# A minibinder against a bacterial SnoaL-like protein

The target is a bacterial SnoaL-like domain-containing protein, and the sequence used here may be just one domain of it.

Target sequence: MTQEIVMDANAYDLSQKTAEIMRRYNDVFQRHDPSALAELVAEDCVIENTVPAPDGARHAGKEACVGLWTAIATQAGTRFDIEETFVAGDRATIRWRYFMTDGNSLRGVNLMRVADGRIVEAMGYVKG

The site is mostly helical. A stretch from Lys62 to Thr74 runs from charged residues into small and nonpolar ones, with a second patch around Pro34, Ser35 and Ala38, and Glu43 on a loop. All the structures and outcomes below are model predictions, untested at the bench.

Starting binder, 64 residues: MKKTHLEKALEKLKKVKNTSEYYKLLAKYAPYLDYDEIIKLAKKYRKKKKKGGFSKDDKSEYLN

Co-folded model of the target and the binder:
Amino acid sequence: MTQEIVMDANAYDLSQKTAEIMRRYNDVFQRHDPSALAELVAEDCVIENTVPAPDGARHAGKEACVGLWTAIATQAGTRFDIEETFVAGDRATIRWRYFMTDGNSLRGVNLMRVADGRIVEAMGYVKG
Amino acid sequence: MKKTHLEKALEKLKKVKNTSEYYKLLAKYAPYLDYDEIIKLAKKYRKKKKKGGFSKDDKSEYLN
């Protein structure tokens, strides 16, 4: 019986699919090019922004999520350094440093979830 | 007298007929718009689309 092999292959395949989505997502910000977001973001996607306390601002639905990420990606003079992308199954964490136009920076992490090949959740946290 | 980039984008939004056209419009204008302007454009498109059906219970503090 191949039950054990099938379970391992499924977990590996899911993680690989998630990693490719994260690579394309990260490229949006690395290249300041939001064009992939329309394909990457689910219709029912939700973002919880890094502020304000206690929950962060909630952005629900594809248009709001793509709007927010587009605004971030196209802001001239800013830069993201991706410190790590860790993937397990349909979830990922992305650790990043964000350089603002005034030269200051902050560090954060996004908790990401995918479903059916698209981003359905992104919860953002920054160091206080 | 002179139209802003947001005013130009909103005028073109009136002619958008599908999701693909909207995202092409957004990509064209986004480099010239600030965050609040992009969110305004997105909200206007969502109302035009009517398929969103989402509640408007976003929190009052919505900046990055």
């Amino acid at each position: 019986m191949t039950q054990e092999i099938v379970m391992d292959a499924n977990a590996y395949d899911l993680s690989q699919k998630t990693a490719e989505i994260m690579r394309r997502y990260n490229d949006v910000f690395q290249r300041h090019d939001p064009s992939a977001l329309a394909e990457l973001v689910a219709e029912d996607c939700v973002i919880e922004n890094t502020v304000p306390a206690p929950d962060g601002a909630r952005h629900a639905g594809k248009e709001a999520c793509v709007g927010l990420w587009t605004a971030i990606a196209t802001q001239a003079g800013t830069r993201f350094d991706i410190e790590e992308t860790f993937v397990a199954g349909d979830r990922a964490t992305i650790r990043w440093r964000y350089f603002m136009t005034d030269g200051n920076s902050l560090r954060g992490v996004n908790l990401m979830r995918v479903a059916d090949g698209r981003i359905v959740e992104a919860m953002g946290y920054v160091k206080g | 007298m002179k139209k802003t980039h947001l005013e130009k984008a909103l005028e073109k939004l009136k002619k958008v007929k599908n999701t693909s056209e909207y995202y092409k419009l957004l990509a064209k204008y986004a480099p010239y718009l600030d965050y609040d302007e992009i969110i305004k454009l997105a909200k206007k498109y969502r109302k035009k689309k009517k398929k969103g059906g989402f509640s408007k219970d976003d929190k009052s503090e919505y900046l990055n």

On the binder's helix 2, Tyr23 rests against target Ala38, Lys62 and Val66, Leu26 meets target Thr70, and the Ala30 backbone hydrogen-bonds to target Thr74. On helix 3, Tyr35 covers target Leu68 and Ala71, Ile38 meets target Gly67 and Ala71, Tyr45 leans on target Glu63, and Lys49 forms salt bridges with target Glu43 and Glu63.

Each step makes changes to the binder and is compared with the reference, meaning the best design so far.

## The contact face of helices 2 and 3

Step 1. The binder with Y23H, A30L, P31L and K59Y is predicted to be a far weaker hit than the reference, and it has no reliable docked position. Histidine offers less nonpolar surface than binder Tyr23 does to target Ala38 and Val66, while leucine at 30 adds bulk beside target Thr74. Binder Pro31 only grazes that threonine, and binder Lys59 has no lasting contact. The blame can't be pinned on one change.

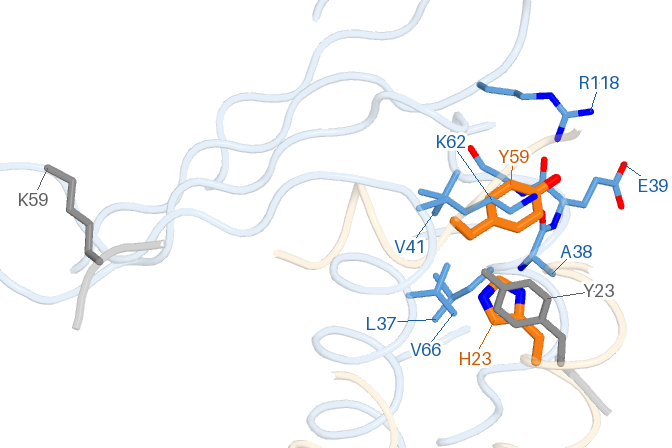
Y23H and K59Y laid onto the earlier pose, with target Ala38, Lys62 and Val66; in close-ups, old side chains are gray, new ones orange and target residues blue. Each close-up shows one of several predicted models, with close polar atoms joined by dashes; some don't hold up in repeat predictions, and the text doesn't count them.

Step 2. The outcome of Y35W is a large predicted loss of binding, again without a trustworthy pose. Binder Tyr35 lies on target Leu68 and Ala71. Tryptophan keeps the aromatic character but is larger and has no hydroxyl, so this spot may be particular about shape.

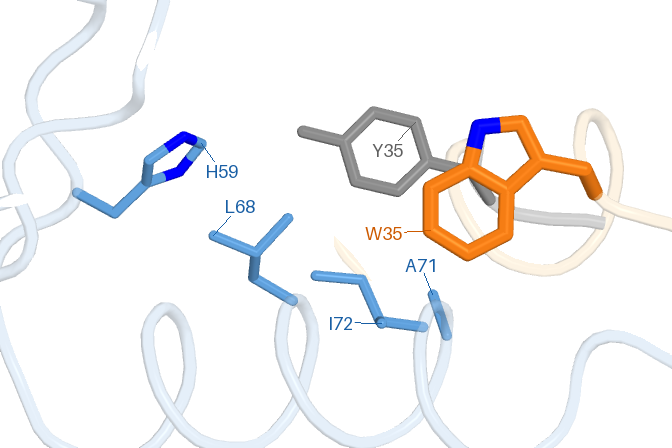
Y35W laid onto the earlier pose, with target Leu68, Ala71 and Ile72.

Step 3. Now, when it comes to T19R, modelled binding gets worse. Binder Thr19, on helix 2, has no persistent contact to lose, and the arginine variant doesn't settle on a placement. The contacts leave this one unexplained.

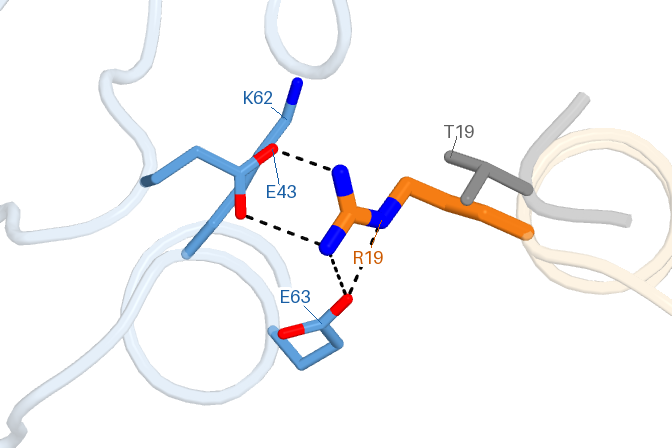
T19R with target Glu43, Lys62 and Glu63.

Step 4. For the variant with L26S, Y35V, F54L and Y62L, predicted affinity declines sharply, and the docking becomes uncertain. Binder Phe54 and Tyr62 don't hold the target, but the other two changes shrink side chains that cover target Thr70, Leu68 and Ala71. Lost packing is a reasonable guess, though no change is isolated.

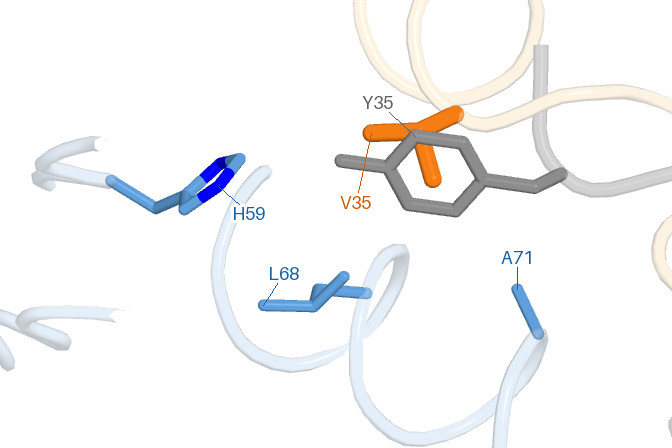
Y35V with target His59, Leu68 and Ala71.

Step 5. The binder with I38V is computed to be a weaker hit than the reference, with no dependable pose. Binder Ile38 sits over target Gly67 and Ala71, which have little side chain to offer. In this starting arrangement, removing one carbon may leave a gap. The starting design remains the reference.

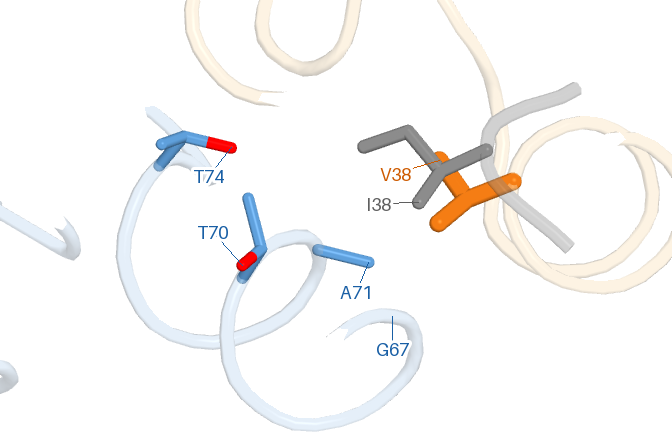
I38V with target Gly67, Thr70, Ala71 and Thr74.

Step 6. The outcome of T19R, I38V, I39L and Y45F together is a large predicted gain in binding, and all four carry forward. The binder shifts on the target. Its Arg19 now forms salt bridges with target Glu43 and Glu63, despite the like charge of target Lys62 close by. Binder Val38 meets target Thr70 and Ala71, and Leu39 packs against target Leu68 and Ala71, whereas Ile39 only brushed target Ala64 and Leu68.

Binder Phe45 keeps the tyrosine's contact with target Glu63. Binder Tyr23 gains packing and a hydrogen bond with that glutamate, while binder Lys49 lets go of target Glu43. Notice that T19R and I38V each lose alone. Their value seems to depend on the accompanying changes and the shifted pose, so the credit belongs to the set.

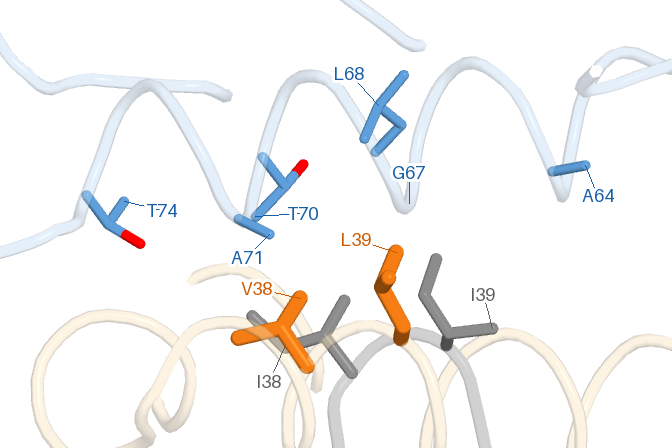
I38V and I39L with target Gly67, Leu68, Thr70 and Ala71.

Step 7. Now, when it comes to V38T, predicted binding gets worse, so valine stays. Both side chains contact target Thr70 and Ala71, and they are nearly the same shape. The likely cost is chemical: threonine swaps a methyl for a hydroxyl, which must shed water without gaining any evident hydrogen bond to the target.

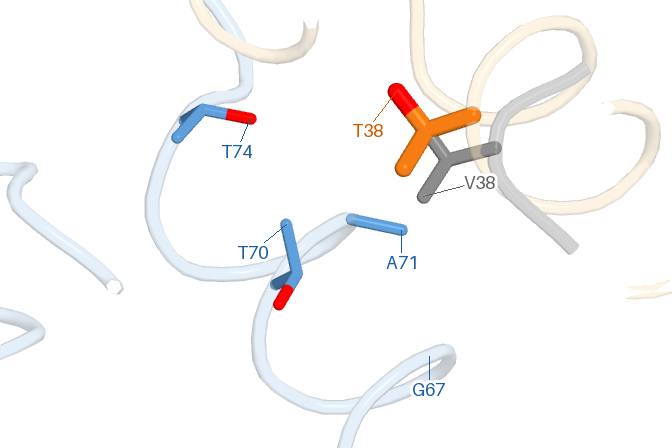
V38T with target Gly67, Thr70, Ala71 and Thr74.

## The target's Pro34 patch and the neighboring helix contacts

Step 8. For the A27V variant, predicted affinity improves, and it becomes the reference. Binder Ala27, on helix 2, only just reaches target Pro34, whereas valine packs against both Pro34 and Ser35. The two added methyl groups probably fill spare room, and a proline ring makes a good nonpolar partner for them.

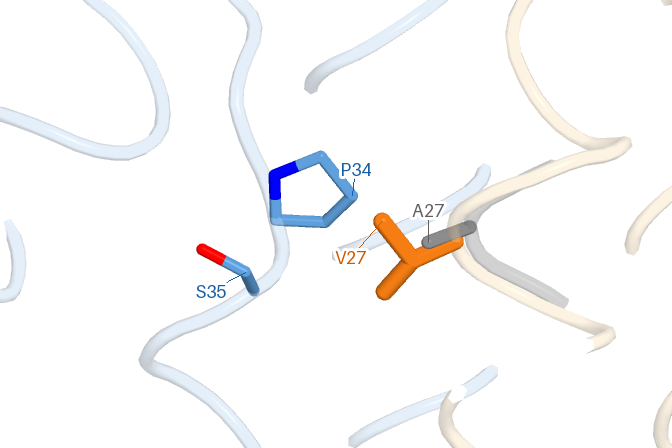
A27V with target Pro34 and Ser35.

Step 9. The binder with Y22K, L26M, L39Q and A42G is predicted to be a much weaker hit than the reference, and it finds no convincing placement. Glutamine puts a polar amide where binder Leu39 meets target Leu68 and Ala71, and methionine alters the contact with target Thr70. Binder Tyr22 and Ala42 only skim target Glu63 and Gly67, respectively, although glycine could loosen helix 3. Any of these might contribute.

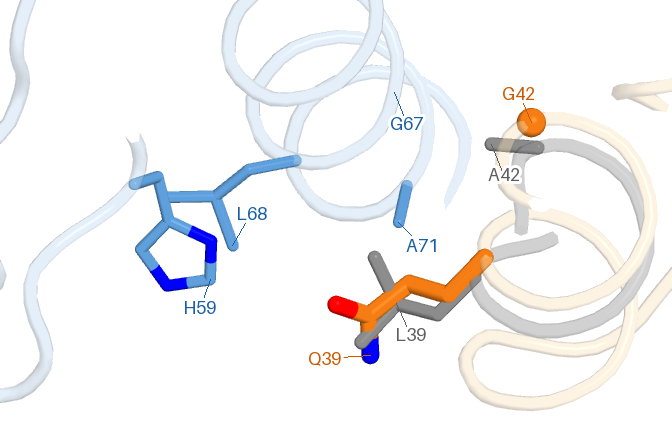
L39Q and A42G with target Gly67, Leu68 and Ala71.

Step 10. The outcome of K44R is no real change in computed binding, so it isn't kept. Binder position 44 is on helix 3, but neither side chain engages the target consistently. Trading one positive charge for another there would be expected to do little.

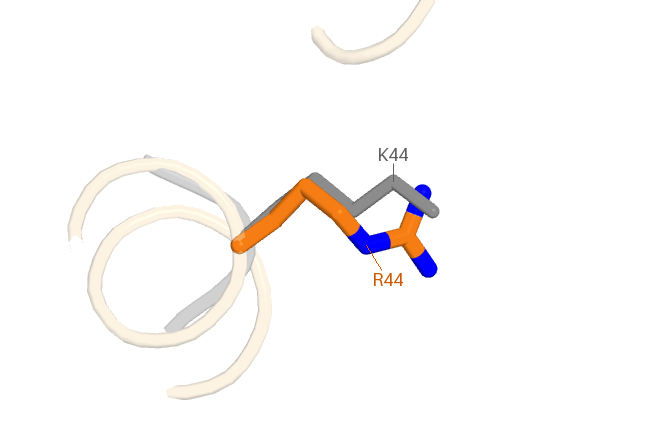
K44R, with no target residue near enough to draw.

## The target's acidic pair and the binder's helix 3

Step 11. Now, when it comes to R19E, A30S, P31V and V38I, predicted binding gets much worse, with no credible pose. Glutamate at binder position 19 would face target Glu43 and Glu63, turning attraction into repulsion. That is a natural suspect, but the variant also alters both binder residues beside target Thr74 and adds bulk against target Thr70 and Ala71.

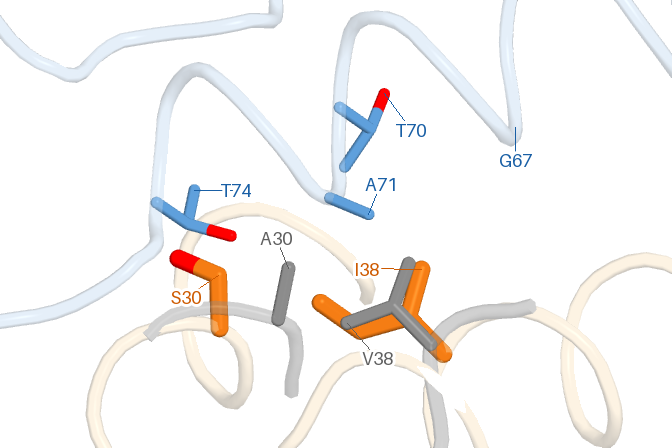
V38I and A30S with target Thr70, Ala71 and Thr74.

Step 12. For the R19V variant, modelled affinity declines. Valine makes only glancing contact with target Glu63, both of the arginine's salt bridges go, and binder Tyr23 stops packing on that glutamate. This single change suggests that Arg19 earns its place in the shifted pose, even though it is no help in the starting design. It stays.

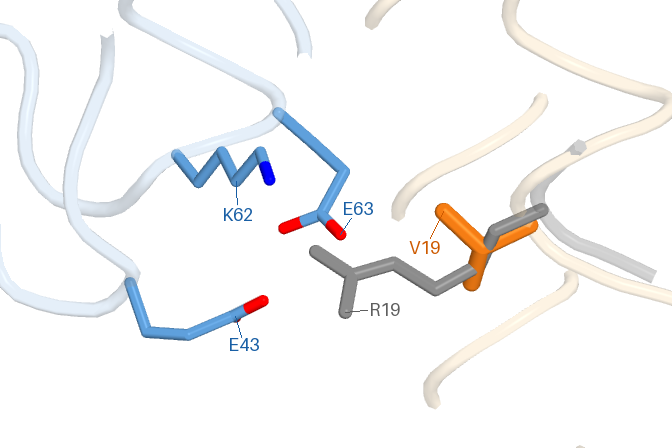
R19V with target Glu43, Lys62 and Glu63.

Step 13. The binder with R19M, L26F, Y35I and L39M is computed to be a far weaker hit than the reference, and its position is unresolved. Methionine can't replace the salt bridges of binder Arg19. Isoleucine removes the ring that by now spans target Leu68, Ala71 and Ile72, and the other two changes reshape contacts with target Thr70, Leu68 and Ala71. Being hydrophobic doesn't appear to be enough.

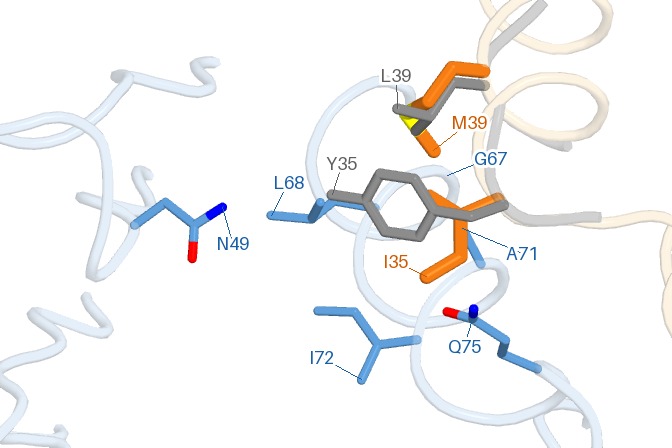
Y35I and L39M laid onto the earlier pose, with target Leu68, Ala71 and Ile72.

Step 14. The outcome of L41F is essentially unchanged predicted binding, and leucine is retained. Binder position 41, on helix 3, has no regular contact with the target before or after, so the added ring has nothing there to work with.

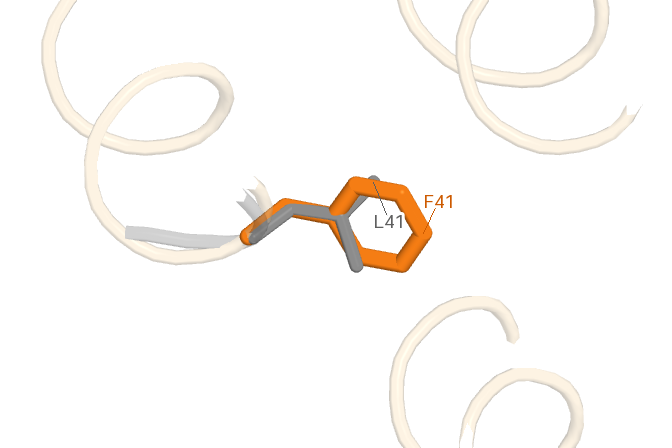
L41F, with no target residue within drawing range.

Step 15. Now, when it comes to Y22L, A30H, Y35R and K49V, modelled binding gets far worse, and no pose can be trusted. Arginine would bring a charge to target Leu68, Ala71 and Ile72, histidine could crowd target Thr74, and valine can't keep binder Lys49's salt bridge to target Glu63. Binder Tyr22 has only a marginal contact to lose. These effects can't be separated.

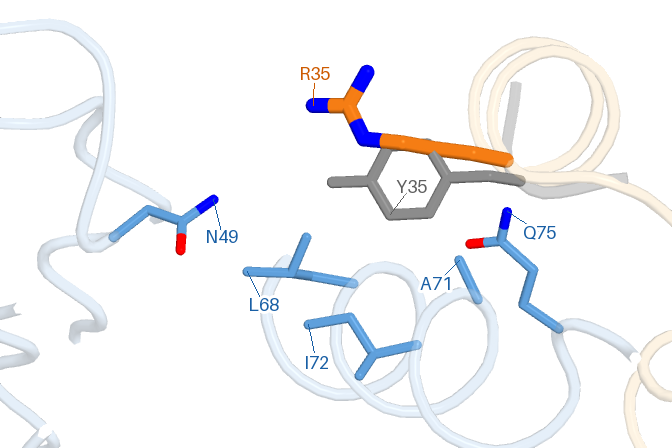
Y35R laid onto the earlier pose, with target Leu68, Ala71 and Ile72.

Step 16. For the L39M variant, predicted affinity declines, so leucine stays. Both residues pack against target Leu68 and Ala71, which means the contacts alone don't explain the loss. Perhaps branched leucine fits more snugly, or flexible methionine pays more to be held still.

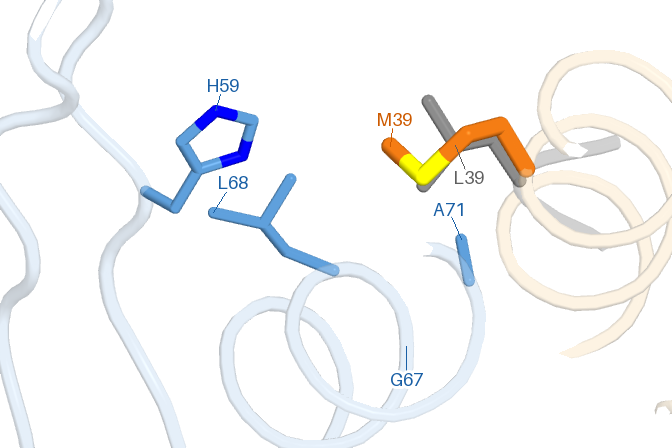
L39M with target Gly67, Leu68 and Ala71.

Step 17. The binder with V27T, A30S, Y35L and K49H is predicted to be a much weaker hit than the reference. It docks in a shifted position. Binder Thr27 loses target Ser35 and scarcely reaches Pro34, Leu35 keeps target Leu68 but loses Ala71 and Ile72, and His49 gives up the salt bridge to target Glu63. Binder Ser30 still hydrogen-bonds to target Thr74 and packs against it.

Elsewhere, binder Val38 trades target Thr70 for Gly67, and Pro31 settles against target Thr74. Binder Leu39 comes off target Ala71, and Arg46 comes off target Ala64. The loss probably reflects this widely thinned interface.

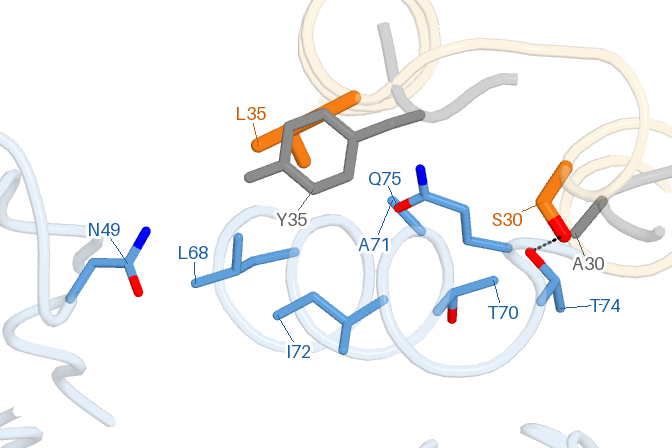
Y35L and A30S with target Leu68, Ala71, Ile72 and Thr74.

## The resulting interface

The best design is the one from step 8, carrying T19R, A27V, I38V, I39L and Y45F. It is predicted to bind far better than the start, with a confidently modelled interface.

Final sequence: MKKTHLEKALEKLKKVKNRSEYYKLLVKYAPYLDYDEVLKLAKKFRKKKKKGGFSKDDKSEYLN

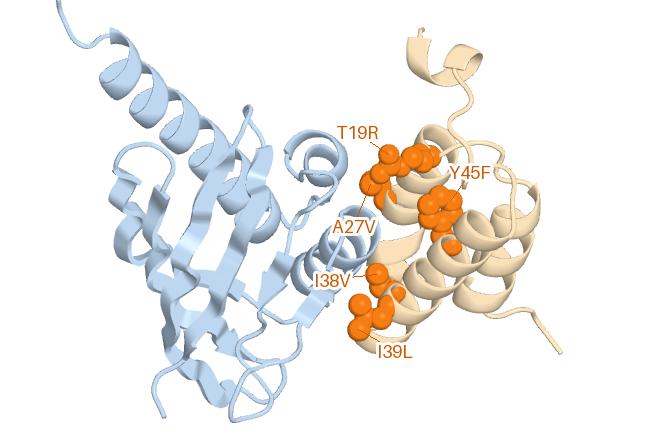
The whole final complex, with the target pale blue, the binder pale orange and side chains that differ from the start as orange spheres.

## What this target wants

The predictions favor closely fitted packing along the target's Leu68 to Ile72 stretch, using binder Tyr35, Val38 and Leu39, with Leu26 against target Thr70. On helix 2, they favor valine at 27 for target Pro34 and Ser35, and they retain a small alanine at 30, whose backbone bonds to target Thr74. Positions 26 and 30 change only in groups, so their needs are less certain.

At the target's acidic pair, the predictions favor binder Arg19, provided it comes with the other step 6 changes. Binder Lys49 adds a salt bridge to target Glu63, Phe45 and Arg46 pack against that residue, and Tyr23 hydrogen-bonds to it while covering target Ala38 and Val66.

They argue against tryptophan at binder position 35, a hydroxyl at 38, methionine at 39, and giving up the positive charge at 19 in this pose. The conservative swaps at 41 and 44, which don't engage the target, are predicted to offer little.